The target was a conserved virulence factor B-like winged helix domain-containing protein, possibly represented by a single domain. Its binding site combined a lysine-rich helical surface with neighbouring strand residues and a tryptophan-bearing loop.

Target sequence: MTLQQKILSHFATYDNFNPDDVVEVFGVSKTHAKSTLSRLKKKGKIEMESWGIWRVVEPQLHLTVVERKKEILEEQFELLARLNEQSDDPREIEDRIKLMIRLANQF

Starting nanobody (VHH) sequence: QLQLVESGGGLVQAGGSMRLSCAASRNIIGYDLGWHRQAPGKQRELVAKIEDGIPTYADSVKGRFTISRDNTKNTVYLQMNSLKVEDTAVYYCAALEPDDIWPYWGQGTQVTVSS

This is the structural model for those sequences.
């Protein structure tokens, strides 16, 4: 595991940490810890809670391309259903139902 | 490389006032500046800071403390009014570059508020 992965894995369950904890826990130089923490900050993986006090930002859930596409299609299906609940135009309702059927065939 | 030296601490009666000074060894333009304190047996806490020229304060000191800076003297100040016994602590000046990880800290100055 890289030092970045070690920092994120180790401190993710803590409320916060200070940069000196990185030096102590992993036995790395202050220069190495500083450069690594600076990269993590720029990536948004850690943020400063108070001066010299940091926390791990919970990683955004990473979906596969397939899982993300399925999620988007399900959201569009639900949106079309809600729009039909608000419509009293039979043509709009029929058109959206046709789209919903096409979306459902992609699940 | 940036060095910070606090002065102005000492003994003061409750209800009194005191002004802390922090001399910087270099130009402090572009730094976020702050005052922190540490009471015996407690963790160091932020008291006041200036970020992008905007001062903010801990709730425990709002209305009583004022942070300021003099860029021509490379100096940061903390004006402390209406002092309380719970304000007793070592006060630390701090400076942080916005992209940096470790703040620069002074050595601290003792403030003791007696009843």

Numbering runs sequentially along each chain rather than following an antibody scheme. On the target, the site comprised P19, D20, K30, K34, L37, S38, K41 and K42 in helices, M48 and W54 in strands, and W51 and G52 in a loop. Each swap was made in the binder and compared with the running best, initially the starting design. Binding was never measured, and all structures and outcomes are computed predictions.

## Step 1: I101Q

The binder was changed by I101Q in CDR3, and predicted binding was impaired. The isoleucine had rested against target P19, L37, S38 and W54, whereas the glutamine variant could not be placed with confidence. A polar amide probably suited this largely hydrophobic patch poorly, and the swap was dropped.

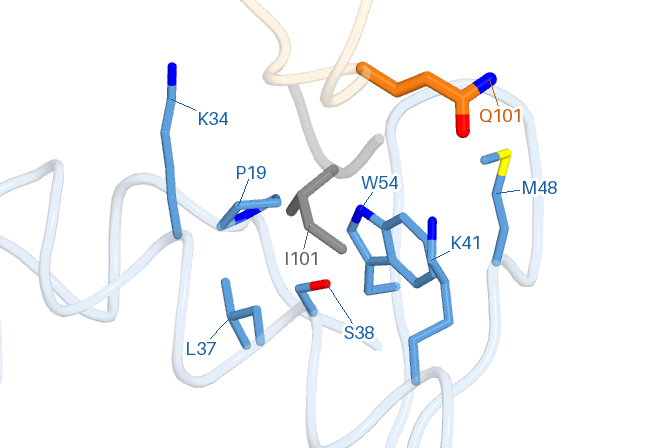
I101Q is shown with the old side chain in gray, the new one in orange and target residues, including P19, L37, S38 and W54, in blue. The close-ups each come from a single predicted structure, whose polar contacts are dashed; the text goes by what most predictions agree on, which may be fewer bonds.

## Step 2: L33M

L33M in CDR1 likely made the nanobody a looser binder than the running best, according to the model. The leucine had only grazed target W51, and methionine left the binding mode uncertain. So marginal a contact did not explain the loss. L33 was retained.

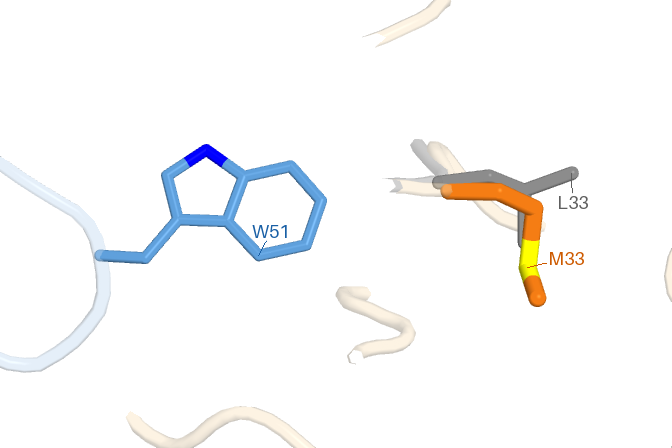
L33M is shown beside target W51, with the variant laid onto the earlier design's pose.

## Step 3: A94V

A94V was tried at the base of CDR3, and modelled binding dropped. Alanine had packed against target W51, but no reliable complex emerged with valine. The branched side chain may have needed more room than the indole ring left it, so alanine stayed.

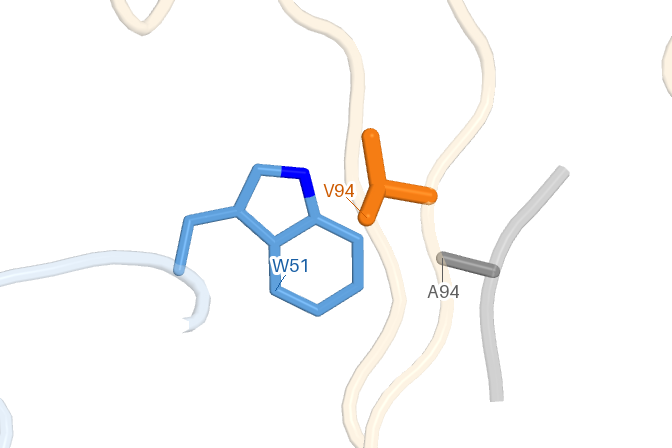
A94V is shown next to target W51.

## Step 4: D99Q

Introducing D99Q in CDR3 gave looser predicted binding. The aspartate had lightly brushed target S38 and K41, and the variant had no dependable placement. Removing a negative charge near a lysine-rich helix may have weakened electrostatic attraction, which does not require close packing. D99 was kept.

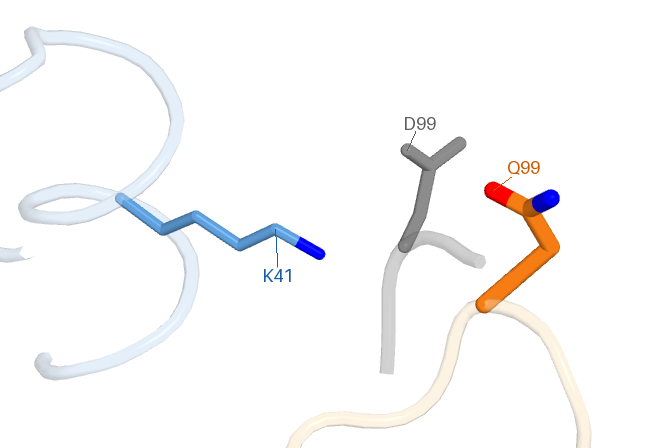
D99Q is shown with target K41.

## Step 5: A95Y

The CDR3 swap A95Y was followed by an impairment in computed binding. Alanine had made only glancing contact with target W51, and the tyrosine variant could not be positioned reliably. A bulky ring may have disturbed the flanking binder residues A94 and L96, both of which lay against that tryptophan. The swap was discarded.

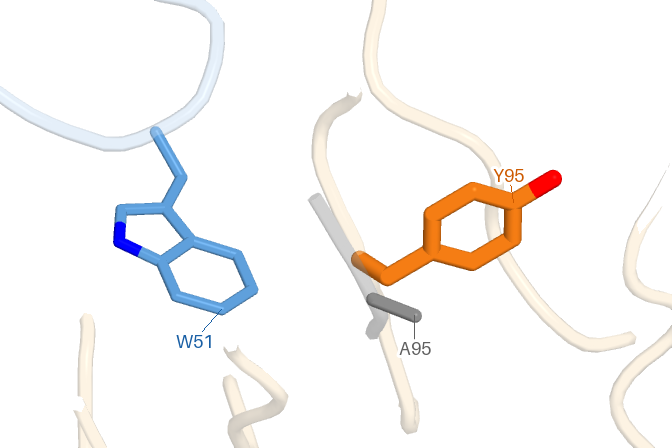
A95Y is shown near target W51, with the variant superimposed on the earlier design's pose.

## Step 6: P98G

Relative to the running best, P98G in CDR3 was predicted to make a far looser binder. The proline had no persistent target contact in this design, so direct interactions did not explain why the complex became uncertain. Glycine allows much more backbone freedom and may have unsettled the loop. The starting design remained the running best.

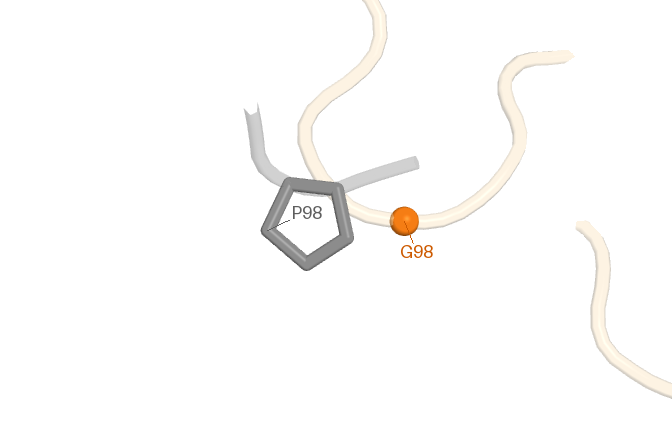
P98G is shown with no target residue close enough to be drawn.

## Step 7: I101V

When I101V was tried, binding rose in the model. Valine kept the packing against target P19, L37 and W54, gave up that against S38, and formed a backbone hydrogen bond to W54. Elsewhere, binder D99 gained a backbone hydrogen bond to target S38, while binder D100 and W105 settled against target K34 and W51, respectively.

Unlike glutamine, valine preserved the branched, nonpolar character of isoleucine. Being one carbon smaller, it may have let CDR3 sit closer to the target. I101V was carried forward.

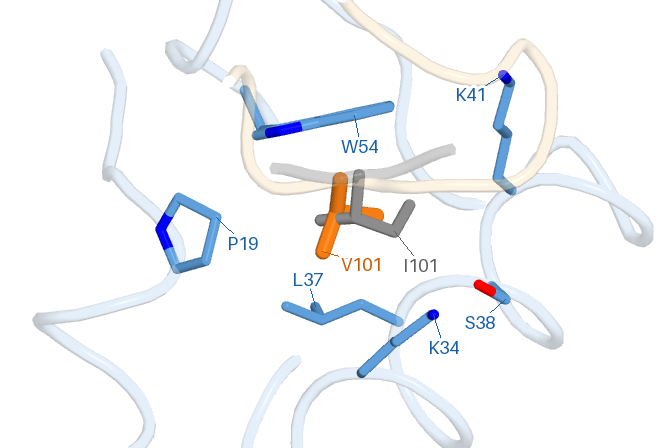
I101V is shown among target P19, K34, L37, S38, K41 and W54.

## Step 8: W102E

Introducing W102E in CDR3 led to tighter predicted binding. The tryptophan had lain across target P19, D20, V23, K30, A33 and K34 and hydrogen-bonded to D20. Glutamate kept only the packing on P19 but formed a salt bridge with K30, at the cost of approaching the like-charged D20.

Other contacts shifted too. Binder V101 left target P19 and gained K34 and S38, binder K49 reached target W51, and binder D100 lost its packing on target K34. The new charge pair and this reseating apparently outweighed the lost aromatic surface. I101V/W102E became the running best.

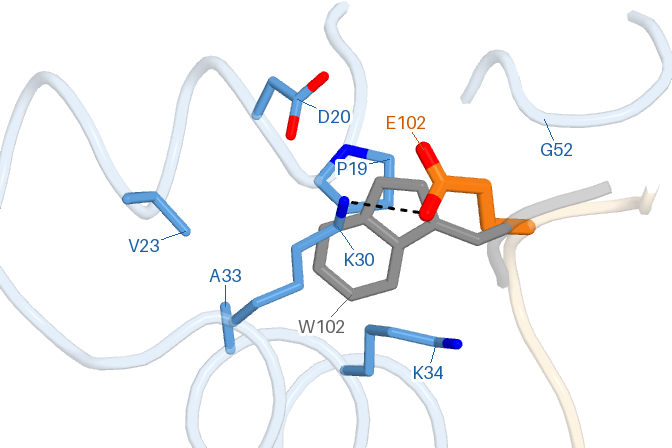
W102E is shown with nearby target residues, including P19, D20, K30 and K34.

## Step 9: K49R

The binder was changed by K49R in CDR2, which impaired modelled binding. Arginine lay against target W51 as lysine had, but binder W105 lost its contact with the same residue. Since the charge was unchanged, the broader guanidinium group may have disrupted the packing around the ring. Lysine was retained.

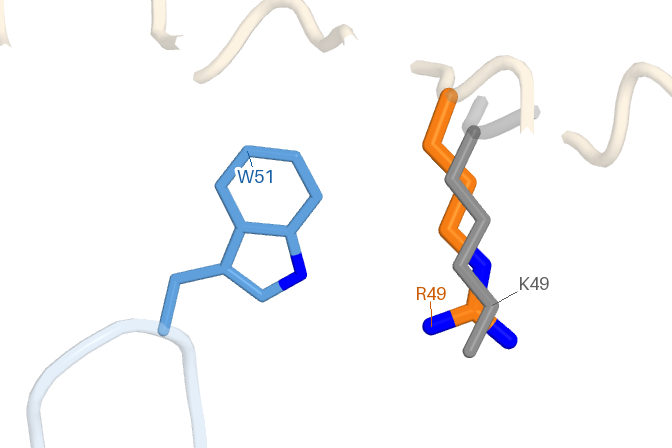
K49R is shown beside target W51.

## Step 10: D32I

D32I in CDR1 was predicted to leave the binder neither tighter nor looser than the running best. Both side chains packed against target W51, and no contacts changed elsewhere. Replacing the charge with a nonpolar group therefore seemed insufficient in itself, and the swap was not adopted.

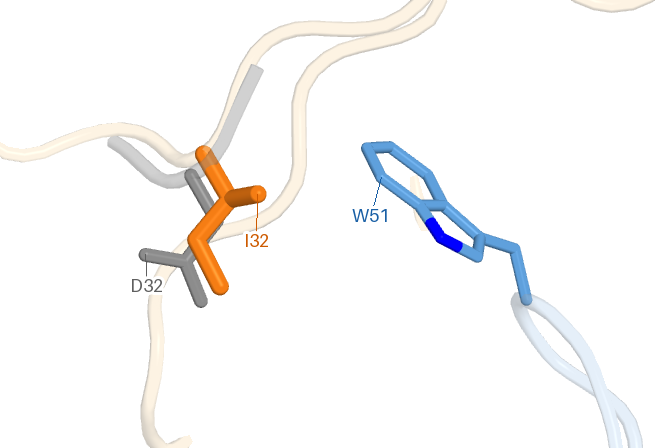
D32I is shown alongside target W51.

## Step 11: P98A

P98A was tried, and computed binding held steady. In the running best, this CDR3 proline now made a backbone hydrogen bond to target K41, which alanine preserved. The contrast with glycine suggested that the loop needed some backbone restraint rather than the proline ring itself, although the two swaps were made in different backgrounds. P98 stayed in place.

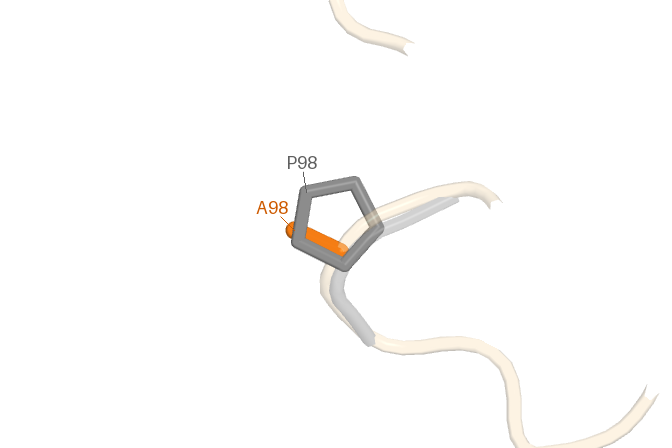
P98A is shown without target residues, none being near enough to be drawn.

## Step 12: P103V

With P103V introduced into CDR3, predicted binding became far looser. Proline had rested on target W51, whereas the valine variant lacked a trustworthy binding mode. Proline both restricts the backbone and packs well against aromatic rings, and valine's hydrophobicity probably could not replace that combination. The swap was rejected.

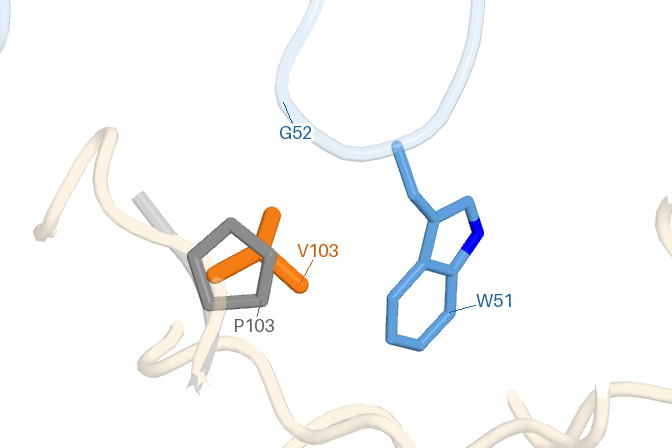
P103V is shown with target W51 and G52.

## Step 13: A94D

Changing the binder by A94D severely impaired predicted binding. Where alanine had sat against target W51, aspartate gave no credible arrangement of the complex. Burying a carboxylate beside the indole would probably carry a large desolvation cost. Together with the valine result, this pointed to a position suited to a small, nonpolar residue, and A94 was kept.

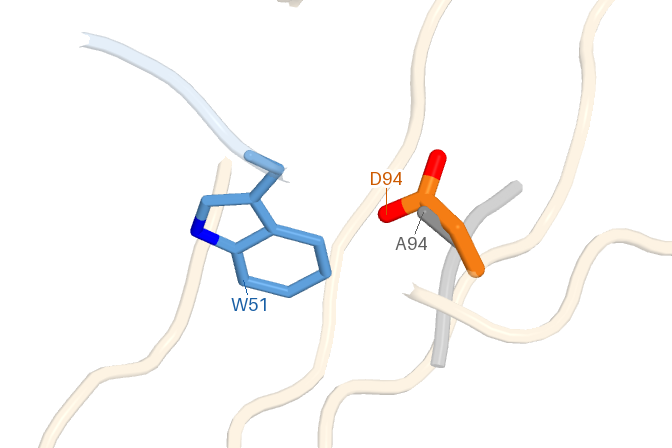
A94D is shown close to target W51.

## Step 14: D32M

By the model's estimate, D32M made a tighter binder than the running best. Methionine maintained the CDR1 contact with target W51, and binder framework residue L46 joined the packing around it. Because isoleucine had brought no gain, the benefit plausibly came from methionine's reach and flexibility rather than hydrophobicity alone. D32M was carried forward.

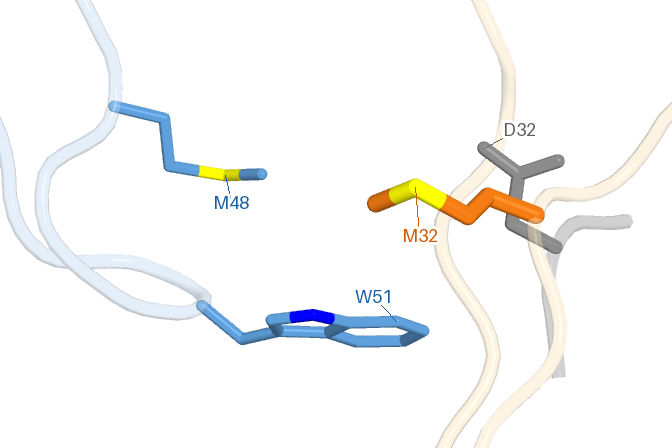
D32M is shown with target M48 and W51.

## Step 15: M32N

M32N was tried at the same position, and modelled binding fell. Asparagine still touched target W51, but binder L46 lost that contact and binder P103 no longer packed against target G52. The shorter, polar side chain seemed less able to support the cluster around the target loop, so methionine remained.

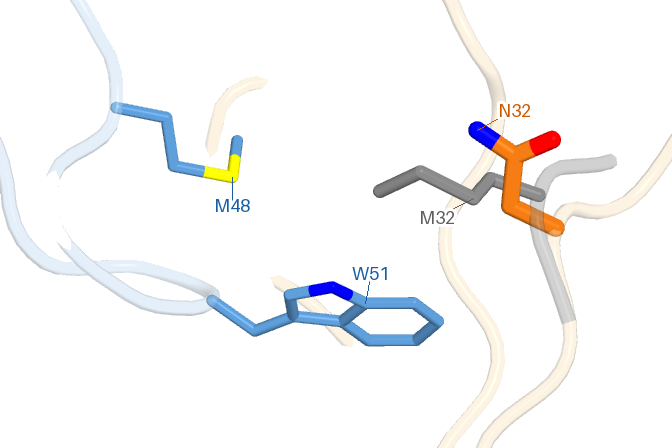
M32N is shown near target M48 and W51.

## Step 16: P103A

Introducing P103A produced far looser computed binding. Alanine kept the contact with target W51 but lost G52, and binder L46 also came away from W51. Binder E102 gained packing and a salt bridge with target K34, which evidently did not compensate. As both alanine and valine fared badly, proline's particular geometry was probably what mattered. The swap was set aside.

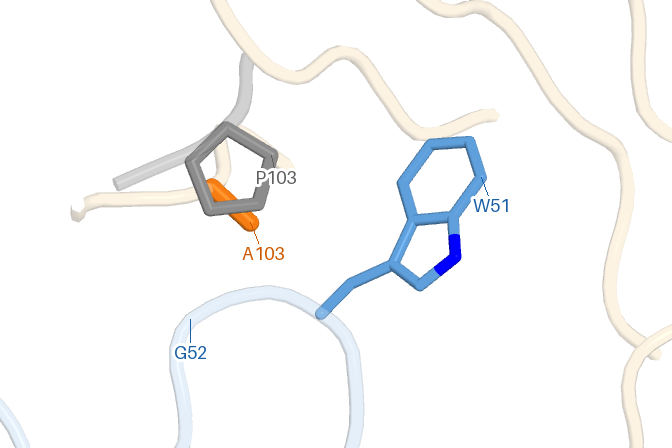
P103A is shown beside target W51 and G52.

## The resulting design

The best design overall was D32M/I101V/W102E. It was predicted to bind far better than the starting design, and its interface was modelled with confidence.

Final sequence: QLQLVESGGGLVQAGGSMRLSCAASRNIIGYMLGWHRQAPGKQRELVAKIEDGIPTYADSVKGRFTISRDNTKNTVYLQMNSLKVEDTAVYYCAALEPDDVEPYWGQGTQVTVSS

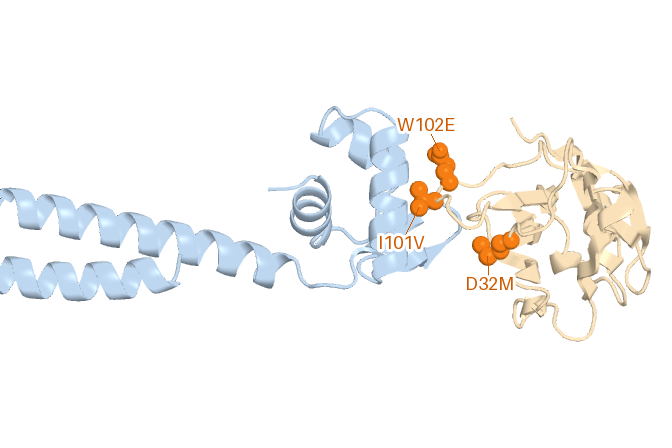
The whole final complex is shown with the target in pale blue, the binder in pale orange and the side chains that differ from the start as orange spheres.

The predictions favored a binder that surrounded target W51, here with M32, H36, L46, K49, A94, L96, P103 and W105, while L96 also reached target M48. Within this cluster, they preferred a long, flexible, nonpolar side chain at 32, lysine over arginine at 49, a small nonpolar residue at 94 and proline at 103. Toward the helices, they favored a compact hydrophobic residue at binder position 101, against target L37 and W54. Acidic residues flanked it, with binder D99, D100 and E102 pairing with target K42, K34 and K30, respectively.

The changes to avoid in the binder, according to the predictions, were added bulk at 94 or 95, a carboxylate at 94, polar amides at 32 or 101, methionine at 33, loss of the charge at 99, glycine at 98 and replacement of the proline at 103.